# Shaping an antibody Fv against a TF-B3 domain

An arginine stands out from one strand of the site, with acidic residues and a cluster of methionines as its neighbors. It belongs to the target, a TF-B3 domain-containing protein from Saliceae, and the binder is an antibody Fv. All structures and outcomes here are computed by a prediction model rather than measured, so real binding may differ.

Target sequence: MEQVHLFTKKLKPTHISNALSVTTHALEAFPIPEGAHMMNFEAADATDNAWRFCLSTRLTGAYPKPVLLRSSWHRFVEQKGLAPEDRVVFFMERDGANDMIRVVLYYKD

Starting design: VH: QVQLVQSGAEVKKPGASVKVSCKGSGYTFKSSFMHWVRQAPGQRLEWIGEIQPTQGETKYNQKFKGRVTLTVDISASTAYMELSSLRSEDTAVYYCARFMLGFSNHIWGQGTLVTVSS VL: DVVMTQSPLSLPVTPGEPASISCRSSQSLSLSGLNYNLNWYLQKPGQSPQLLIYGASLRASGVPDRFSGSGSGTDFTLKISRVEAEDVGVYYCMQTLQLPFTFGQGTKVEIK

Predicted starting complex, target first:
Amino acid sequence: MEQVHLFTKKLKPTHISNALSVTTHALEAFPIPEGAHMMNFEAADATDNAWRFCLSTRLTGAYPKPVLLRSSWHRFVEQKGLAPEDRVVFFMERDGANDMIRVVLYYKD
Amino acid sequence: QVQLVQSGAEVKKPGASVKVSCKGSGYTFKSSFMHWVRQAPGQRLEWIGEIQPTQGETKYNQKFKGRVTLTVDISASTAYMELSSLRSEDTAVYYCARFMLGFSNHIWGQGTLVTVSS
Amino acid sequence: DVVMTQSPLSLPVTPGEPASISCRSSQSLSLSGLNYNLNWYLQKPGQSPQLLIYGASLRASGVPDRFSGSGSGTDFTLKISRVEAEDVGVYYCMQTLQLPFTFGQGTKVEIK
């Protein structure tokens, strides 16, 4: 199985209460259709539970600001008990016929 | 190889119920939503609903409200669709499908013909 | 529900010639400009549907490059640059913006 990194985020308080902002560079690694502004996608967590997220490239001022929209992201935060300084990693698992996105959590101790 | 294999054709009378099974193999069954879609003769494809395997959370097309129940048996890697109070217009091929939103990994079962006749 | 409308519903073609299928949605499939929540499927005779195009324009694995998708907002198009005999069947568009997911009526492509 091949793993392709999409993005890593160390969570800030605003990520716990609102949308998850990601870097513009993450859009280049994400399998987003050319010209797309928004992408619904599914990911599996470390225990193989399925989650649905929405990546949006909202314009703020002169530059896009990519986010995972709060409506889907907040459910994940609540159920996983995520807090500031915890880390999330999104990557693609490739095994030919069964590509999927994986989300892995690293809780701060 | 990723596969969805459905149970065989059913013939039912109006008012009865039918339960169609869909066994997944070649992937981690609980890691993706399972969808159900039907196609009546000469009609468009029609989404019935979806189920999240581990939590059992379901969403249904309102058209089928109260008549459809989706379930899963994770240990058997099998999803089920039960449709009750059958009518002649429920005669259709019923598909299970794995839709990986944002990806090309879409797999459909072979279909199960359900015929409702008196 | 988002209503999906395909045209034409029947498309007789001569092999080697191009074909074009239109799909229109009753509301934008974009929430803030460009959002391509549109898939195209082919159902060959006697088979279950198979994915051709996802995200309006991305070819699924193994799909020949004679198939291309385009469009945005409410208007989407599937093109086949040179139709082959194996391309016969019914083509469906499907929106994935919101539940319930909805399909177009289908476009039956057949050799004339």

Numbering runs sequentially along each chain, not by an antibody scheme. Binder residues are marked VH or VL, and unmarked residues belong to the target. Each variant is made from, and compared with, the best design so far, called the reference.

## 1. What does VH M100S + VL Y36N do?

The variant ranks about level with the starting design, which remains the reference. VH Met100 rests against the target's own Met100, and VL Tyr36 against Gly35 and Ala36. Their smaller replacements only graze the target, so these contacts seem dispensable in this pose.

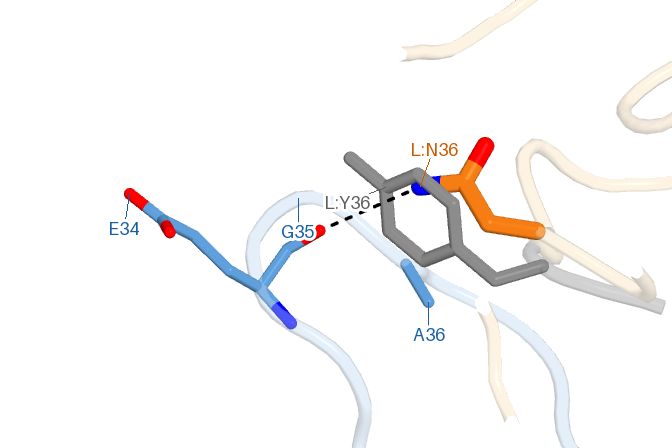
VL Y36N is shown near Glu34, Gly35 and Ala36, with the old side chain gray, the new one orange and target residues blue. These views use one predicted model apiece and draw its polar contacts as dashes; a bond that most other predictions lack is treated as absent in the text.

## 2. How does VH E50N + VH F99W fare?

It ranks far lower and is dropped. VH Glu50 forms a salt bridge with Arg52 that neutral asparagine cannot keep, and tryptophan adds bulk where VH Phe99 just reaches Glu42. Either change could be responsible, but the variant has no reliable predicted pose to examine.

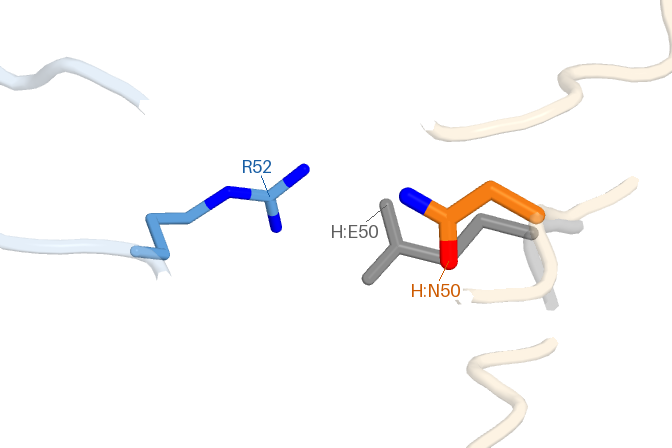
VH E50N is shown beside Arg52, with the variant laid onto the reference pose.

## 3. What follows from VH K30H + VH S31I + VH N105L?

The combination is computed to be strongly unfavorable. In the reference, VH Lys30 and VH Ser31 lie against Asp48, while VH Lys30 and VH Asn105 hydrogen-bond to the backbones of Thr47 and Asp99, respectively. Hydrophobic side chains may suit these polar loops poorly, though the variant cannot be placed with confidence.

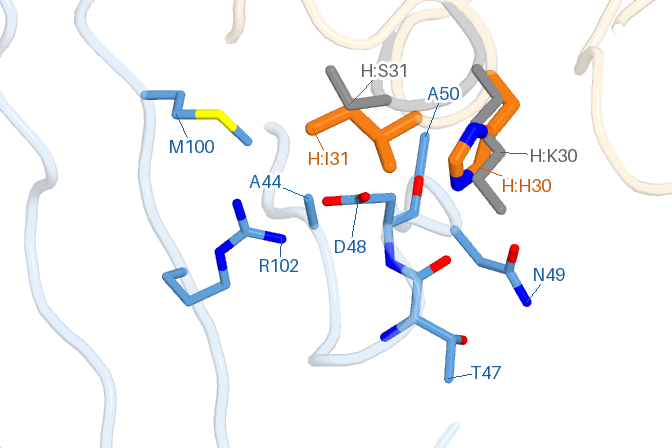
VH S31I + VH K30H is overlaid on the reference pose near Thr47, Asp48 and Asn49.

## 4. Where does VH K30H + VH L101V rank?

It ranks about the same, and the reference stays. VH His30 keeps the contacts with Thr47 and Asp48 and adds a backbone hydrogen bond to Ala50. VH Val101 still touches Asn40 but trades Arg52 for Glu42. Histidine appears tolerated, which points toward the other mutations as the trouble in variant 3.

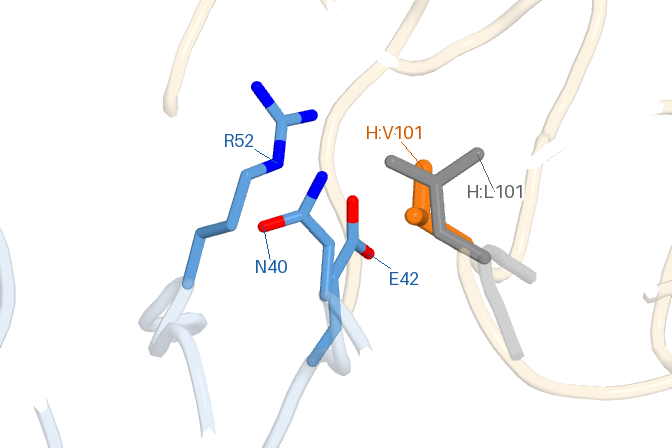
VH L101V is shown with Asn40, Glu42 and Arg52.

## 5. What happens with VH T54S + VH Q55S + VL L34G?

The computed effect is neutral, so nothing is carried forward. VH Ser54 holds Asn49 as threonine does, but VH Ser55 loses the bond to Gln79, and VL Gly34 loosens from His37. New backbone bonds, from VL Gly33 to His37 and from VH Leu101 to Glu42, may compensate.

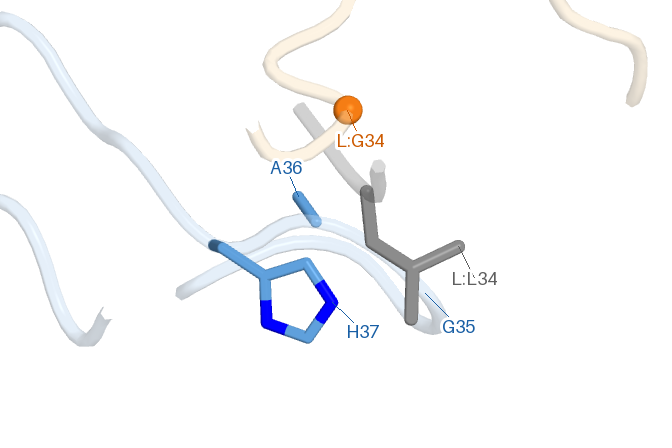
VL L34G appears beside Gly35, Ala36 and His37.

## 6. How does VL L34F + VL N35D compare?

The ranking hardly moves, and the reference is unchanged. VL Phe34 still leans on His37, though without leucine's backbone bond, and VL Asp35 meets Met38 as asparagine does. This loop seems to accept quite different chemistry.

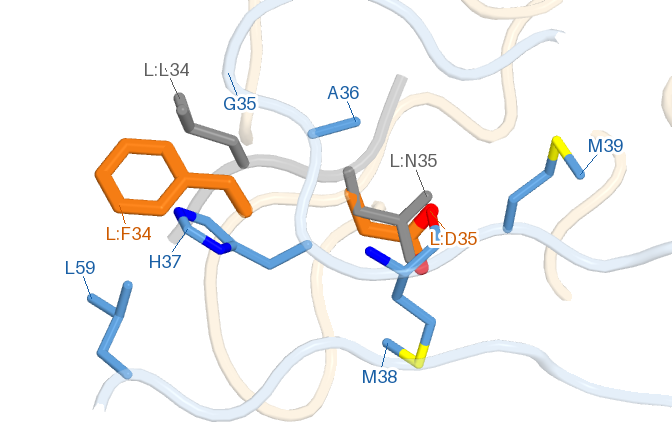
VL L34F + VL N35D is shown near His37, Met38 and Met39.

## 7. What comes of VH Q52N + VH T54S + VH G102M?

This variant ranks far higher and becomes the reference. VH Gly102, lacking a side chain, only skims the target, whereas methionine nestles among Phe30, Pro31, Met39, Phe41 and Ile101. Burying a flexible, nonpolar side chain in this hydrophobic patch is a plausible source of the gain.

The other mutations may contribute too. VH Asn52 keeps glutamine's hydrogen bond to the Ala50 backbone and also fits against that residue, and VH Ser54 moves its bond from Asn49 to the same backbone. Nearby, VH Lys30, VH Ser31 and VH Gln55 gain bonds to Asn49, Asp48 and Ala50, respectively.

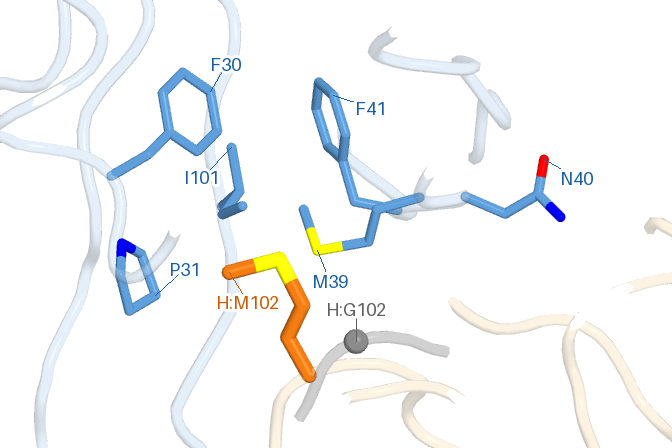
VH G102M is shown among Phe30, Pro31, Met39, Phe41 and Ile101.

## 8. What does VH N52D + VH Q55A + VH L101F do?

It is computed to be highly unfavorable and is set aside. Alanine cannot reproduce the bonds from VH Gln55 to Ala50 and Arg75. VH Asp52 would put a negative charge by the Ala50 backbone, and VH Phe101 may crowd Glu42, where leucine fits. Without a dependable pose, these remain possibilities.

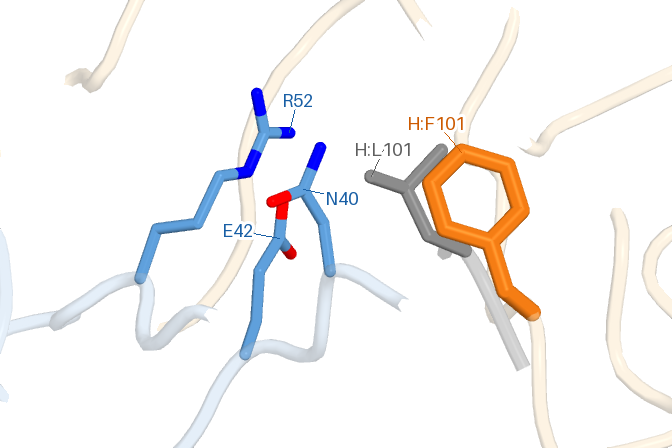
VH L101F appears with Asn40, Glu42 and Arg52.

## 9. How does VL S32G + VL N35G + VL F101W fare?

It ranks higher, and all three mutations enter the reference. VL Ser32 only brushes Gly35 beforehand, and none of the new residues touches the target consistently. The contacts do not explain this gain.

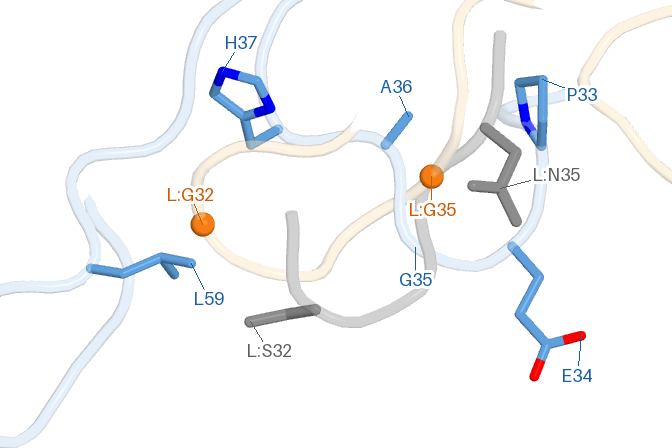
VL N35G + VL S32G is shown near Glu34, Gly35 and Ala36, with the old binder laid onto the new pose.

## 10. Where does VH S31L + VH Q55Y + VH N105K rank?

The variant ranks far lower than the reference. VH Leu31 touches Asp48, Asn98 and Met100 but lacks serine's bond to the Asp48 backbone. VH Tyr55 stays against Trp51 while losing the bonds to Ala50 and Arg75, and VH Lys105 loses the bond to Asp99. The new packing apparently cannot replace these hydrogen bonds.

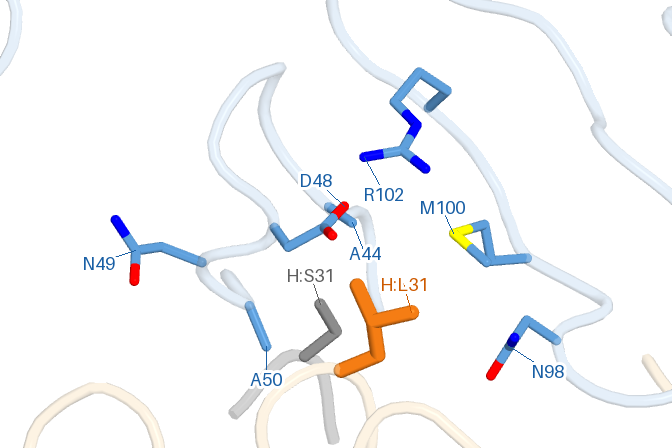
VH S31L is shown with Asp48, Asn98 and Met100.

## 11. What is the effect of VH Y27F + VH S31T?

The pair is computed to be unfavorable and is not kept. VH Phe27 grazes Asn98 just as tyrosine does. VH Thr31 presses on Ala44 and Asp48 without serine's hydrogen bond, and the pose shifts. Even an added methyl group may be awkward here.

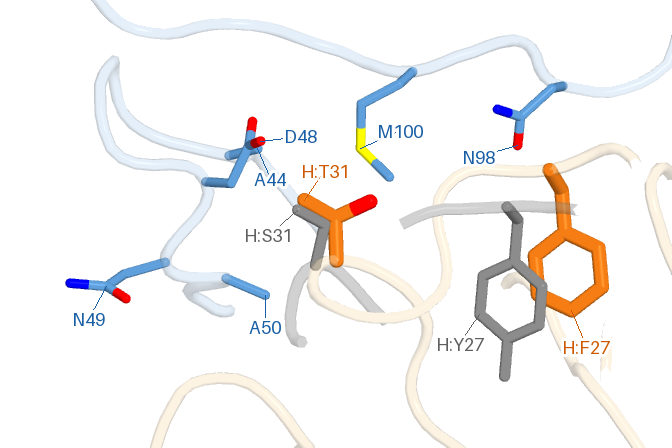
VH S31T + VH Y27F appears near Ala44, Asp48 and Asn98.

## 12. What happens with VH T28F + VH S31H + VL L34W?

The design ranks much lower, leaving the reference in place. VH Phe28 gives up threonine's contact with Asp48. VH His31 does bond to Asp48, and VL Trp34 reaches Met38, but packing on Ala50, Trp51 and Glu42 is lost elsewhere. The larger rings may keep the VH loops from seating closely.

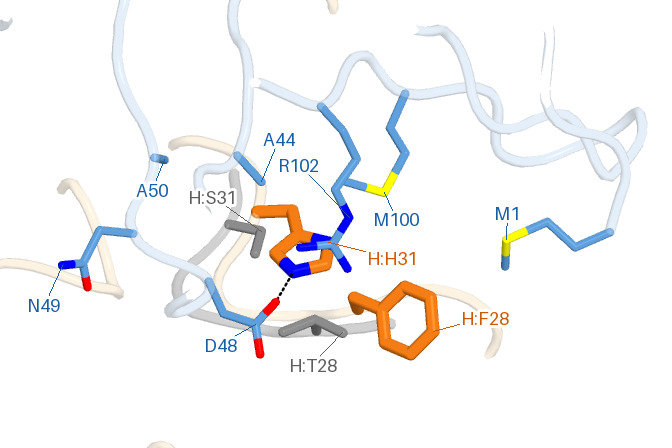
VH S31H + VH T28F is shown with Met1, Ala44, Asp48 and Met100.

## 13. How does VH S31Q + VH F33Y + VL G33T compare?

It ranks lower and is discarded. VH Gln31 bonds to Asp48 and touches Ala44 and Met100, VH Tyr33 keeps phenylalanine's partners, and VL Thr33 just reaches Pro31. VH Met102 loses its own contact with Pro31, which might matter, but the contacts offer no clear explanation.

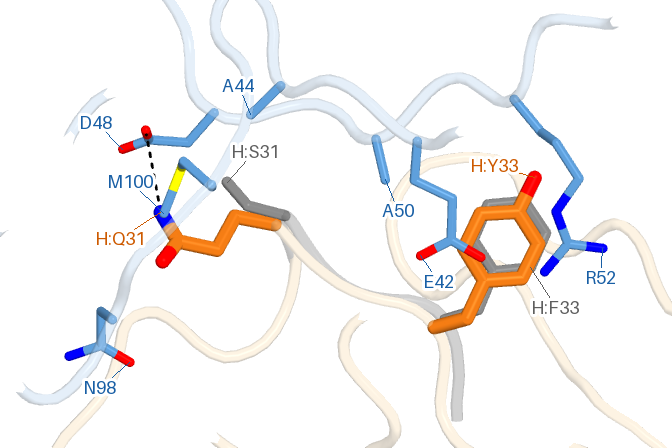
VH S31Q + VH F33Y is shown beside Glu42, Asp48, Ala50 and Arg52.

## 14. What follows from VL Y36Q + VL N37H + VL L58R?

These mutations are computed to be unfavorable, so the reference stands. The three positions have little contact with the target before or after. Elsewhere, VH Lys59 comes close to the like-charged Arg52, and VH Gly26 gains a bond to Asn98. The cause of the drop is unclear.

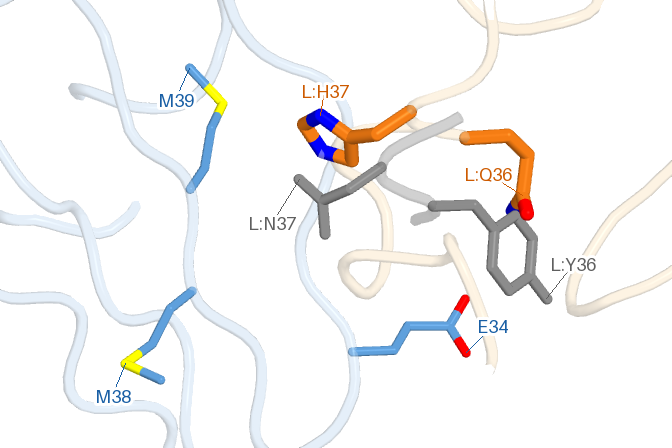
VL Y36Q + VL N37H appears near Glu34, Met38 and Met39.

## 15. What does VH M100S + VL L99I do?

The pair is computed to be favorable and joins the reference. VH Ser100 only grazes Glu42, and VL Ile99 has no lasting contact, so the effect is probably indirect. VH Thr28 takes over hydrogen bonding to Asn98 from VH Arg98, and VH Val2 settles against Ala97. VH M100S is also part of the neutral variant 1, so any benefit from it may depend on context.

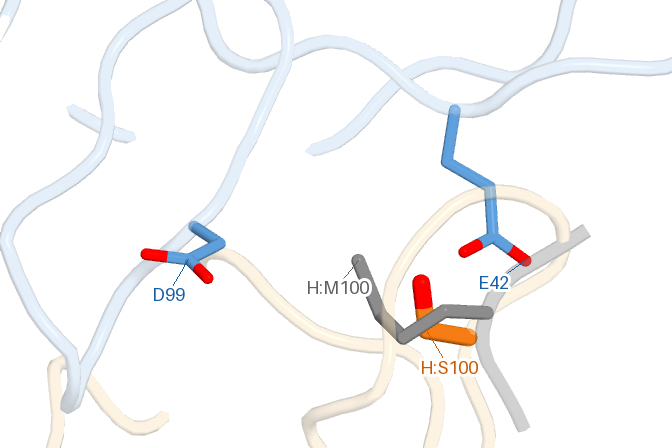
VH M100S is shown with Glu42 and Asp99.

## 16. Where does VH M102G + VH N105D + VL Y36N rank?

It ranks far lower and is not adopted. VH Gly102 vacates the hydrophobic patch, while VH Asp105 loses the bond to Asp99 and approaches the negative Asp95. In this reference, VL Tyr36 bonds to the Pro31 backbone and lies against Pro31, Pro33 and Met39, but asparagine keeps only Met39. The pose shifts, and all three mutations could share the blame.

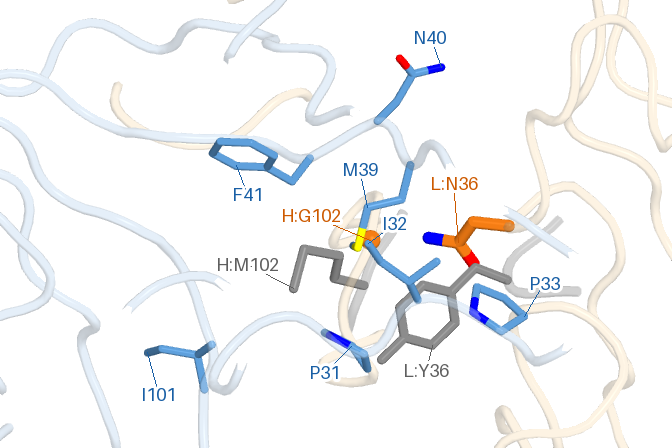
VH M102G + VL Y36N is shown among Pro31, Pro33, Met39, Phe41 and Ile101.

## 17. How does VH N52Q + VL G32S fare?

Restoring these two starting residues ranks lower, and the reference holds. VH Gln52 still bonds to the Ala50 backbone but no longer packs there, and VL Ser32 only skims His37 and Met38. Bonds from VH Thr28 to Asn98 and from VH Lys30 to Asn49 disappear. The shorter asparagine may allow a closer fit, though its effect is not isolated.

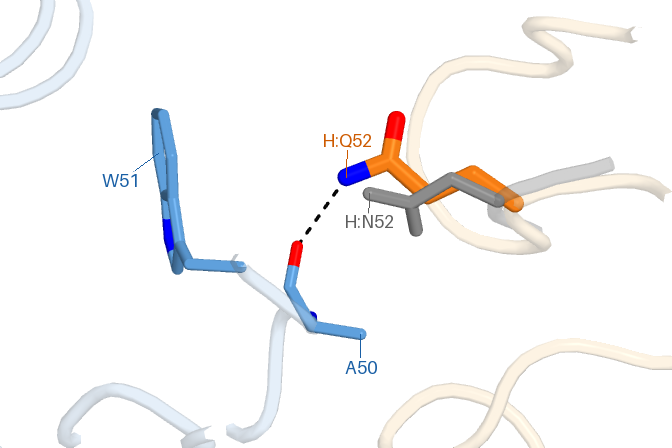
VH N52Q appears beside Ala50 and Trp51.

## Which design ranks highest?

Variant 15 does, ranking far higher than the start with a confidently predicted interface. It carries Q52N + T54S + M100S + G102M in VH and S32G + N35G + L99I + F101W in VL.

Final design: VH: QVQLVQSGAEVKKPGASVKVSCKGSGYTFKSSFMHWVRQAPGQRLEWIGEINPSQGETKYNQKFKGRVTLTVDISASTAYMELSSLRSEDTAVYYCARFSLMFSNHIWGQGTLVTVSS VL: DVVMTQSPLSLPVTPGEPASISCRSSQSLSLGGLGYNLNWYLQKPGQSPQLLIYGASLRASGVPDRFSGSGSGTDFTLKISRVEAEDVGVYYCMQTLQIPWTFGQGTKVEIK

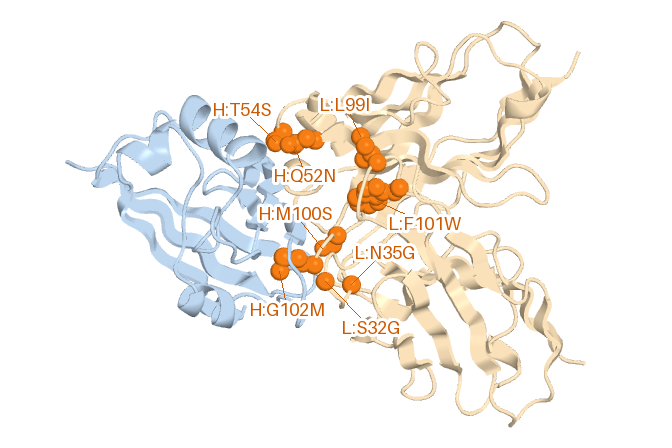
The final complex shows the target in pale blue and the binder in pale orange, with side chains that differ from the start as orange spheres.

## What does this target want from a binder?

The predictions favor an interface carried mostly by VH. Its nonpolar part places VH Met102 against Pro31, Met39, Phe41 and Ile101, flanked by VH Leu101 and VH Phe103, with the VL Tyr36 ring alongside. Arg52 is met by an acid, VH Glu50, and an aromatic ring, VH Phe33.

Along Asp48 to Ala50, the predictions favor short polar side chains that bond to the target's backbone: VH Ser31, VH Asn52 and VH Ser54. The amides of VH Gln55 and VH Asn105 extend this network to Arg75 and Asp99.

They argue against enlarging VH Ser31, removing the VH Glu50 charge, emptying the hydrophobic patch, or making VH position 105 hydrophobic or charged. Every variant with such a change ranks lower, although each also carries other mutations. VH position 30 and VL positions 34 and 35 appear more forgiving.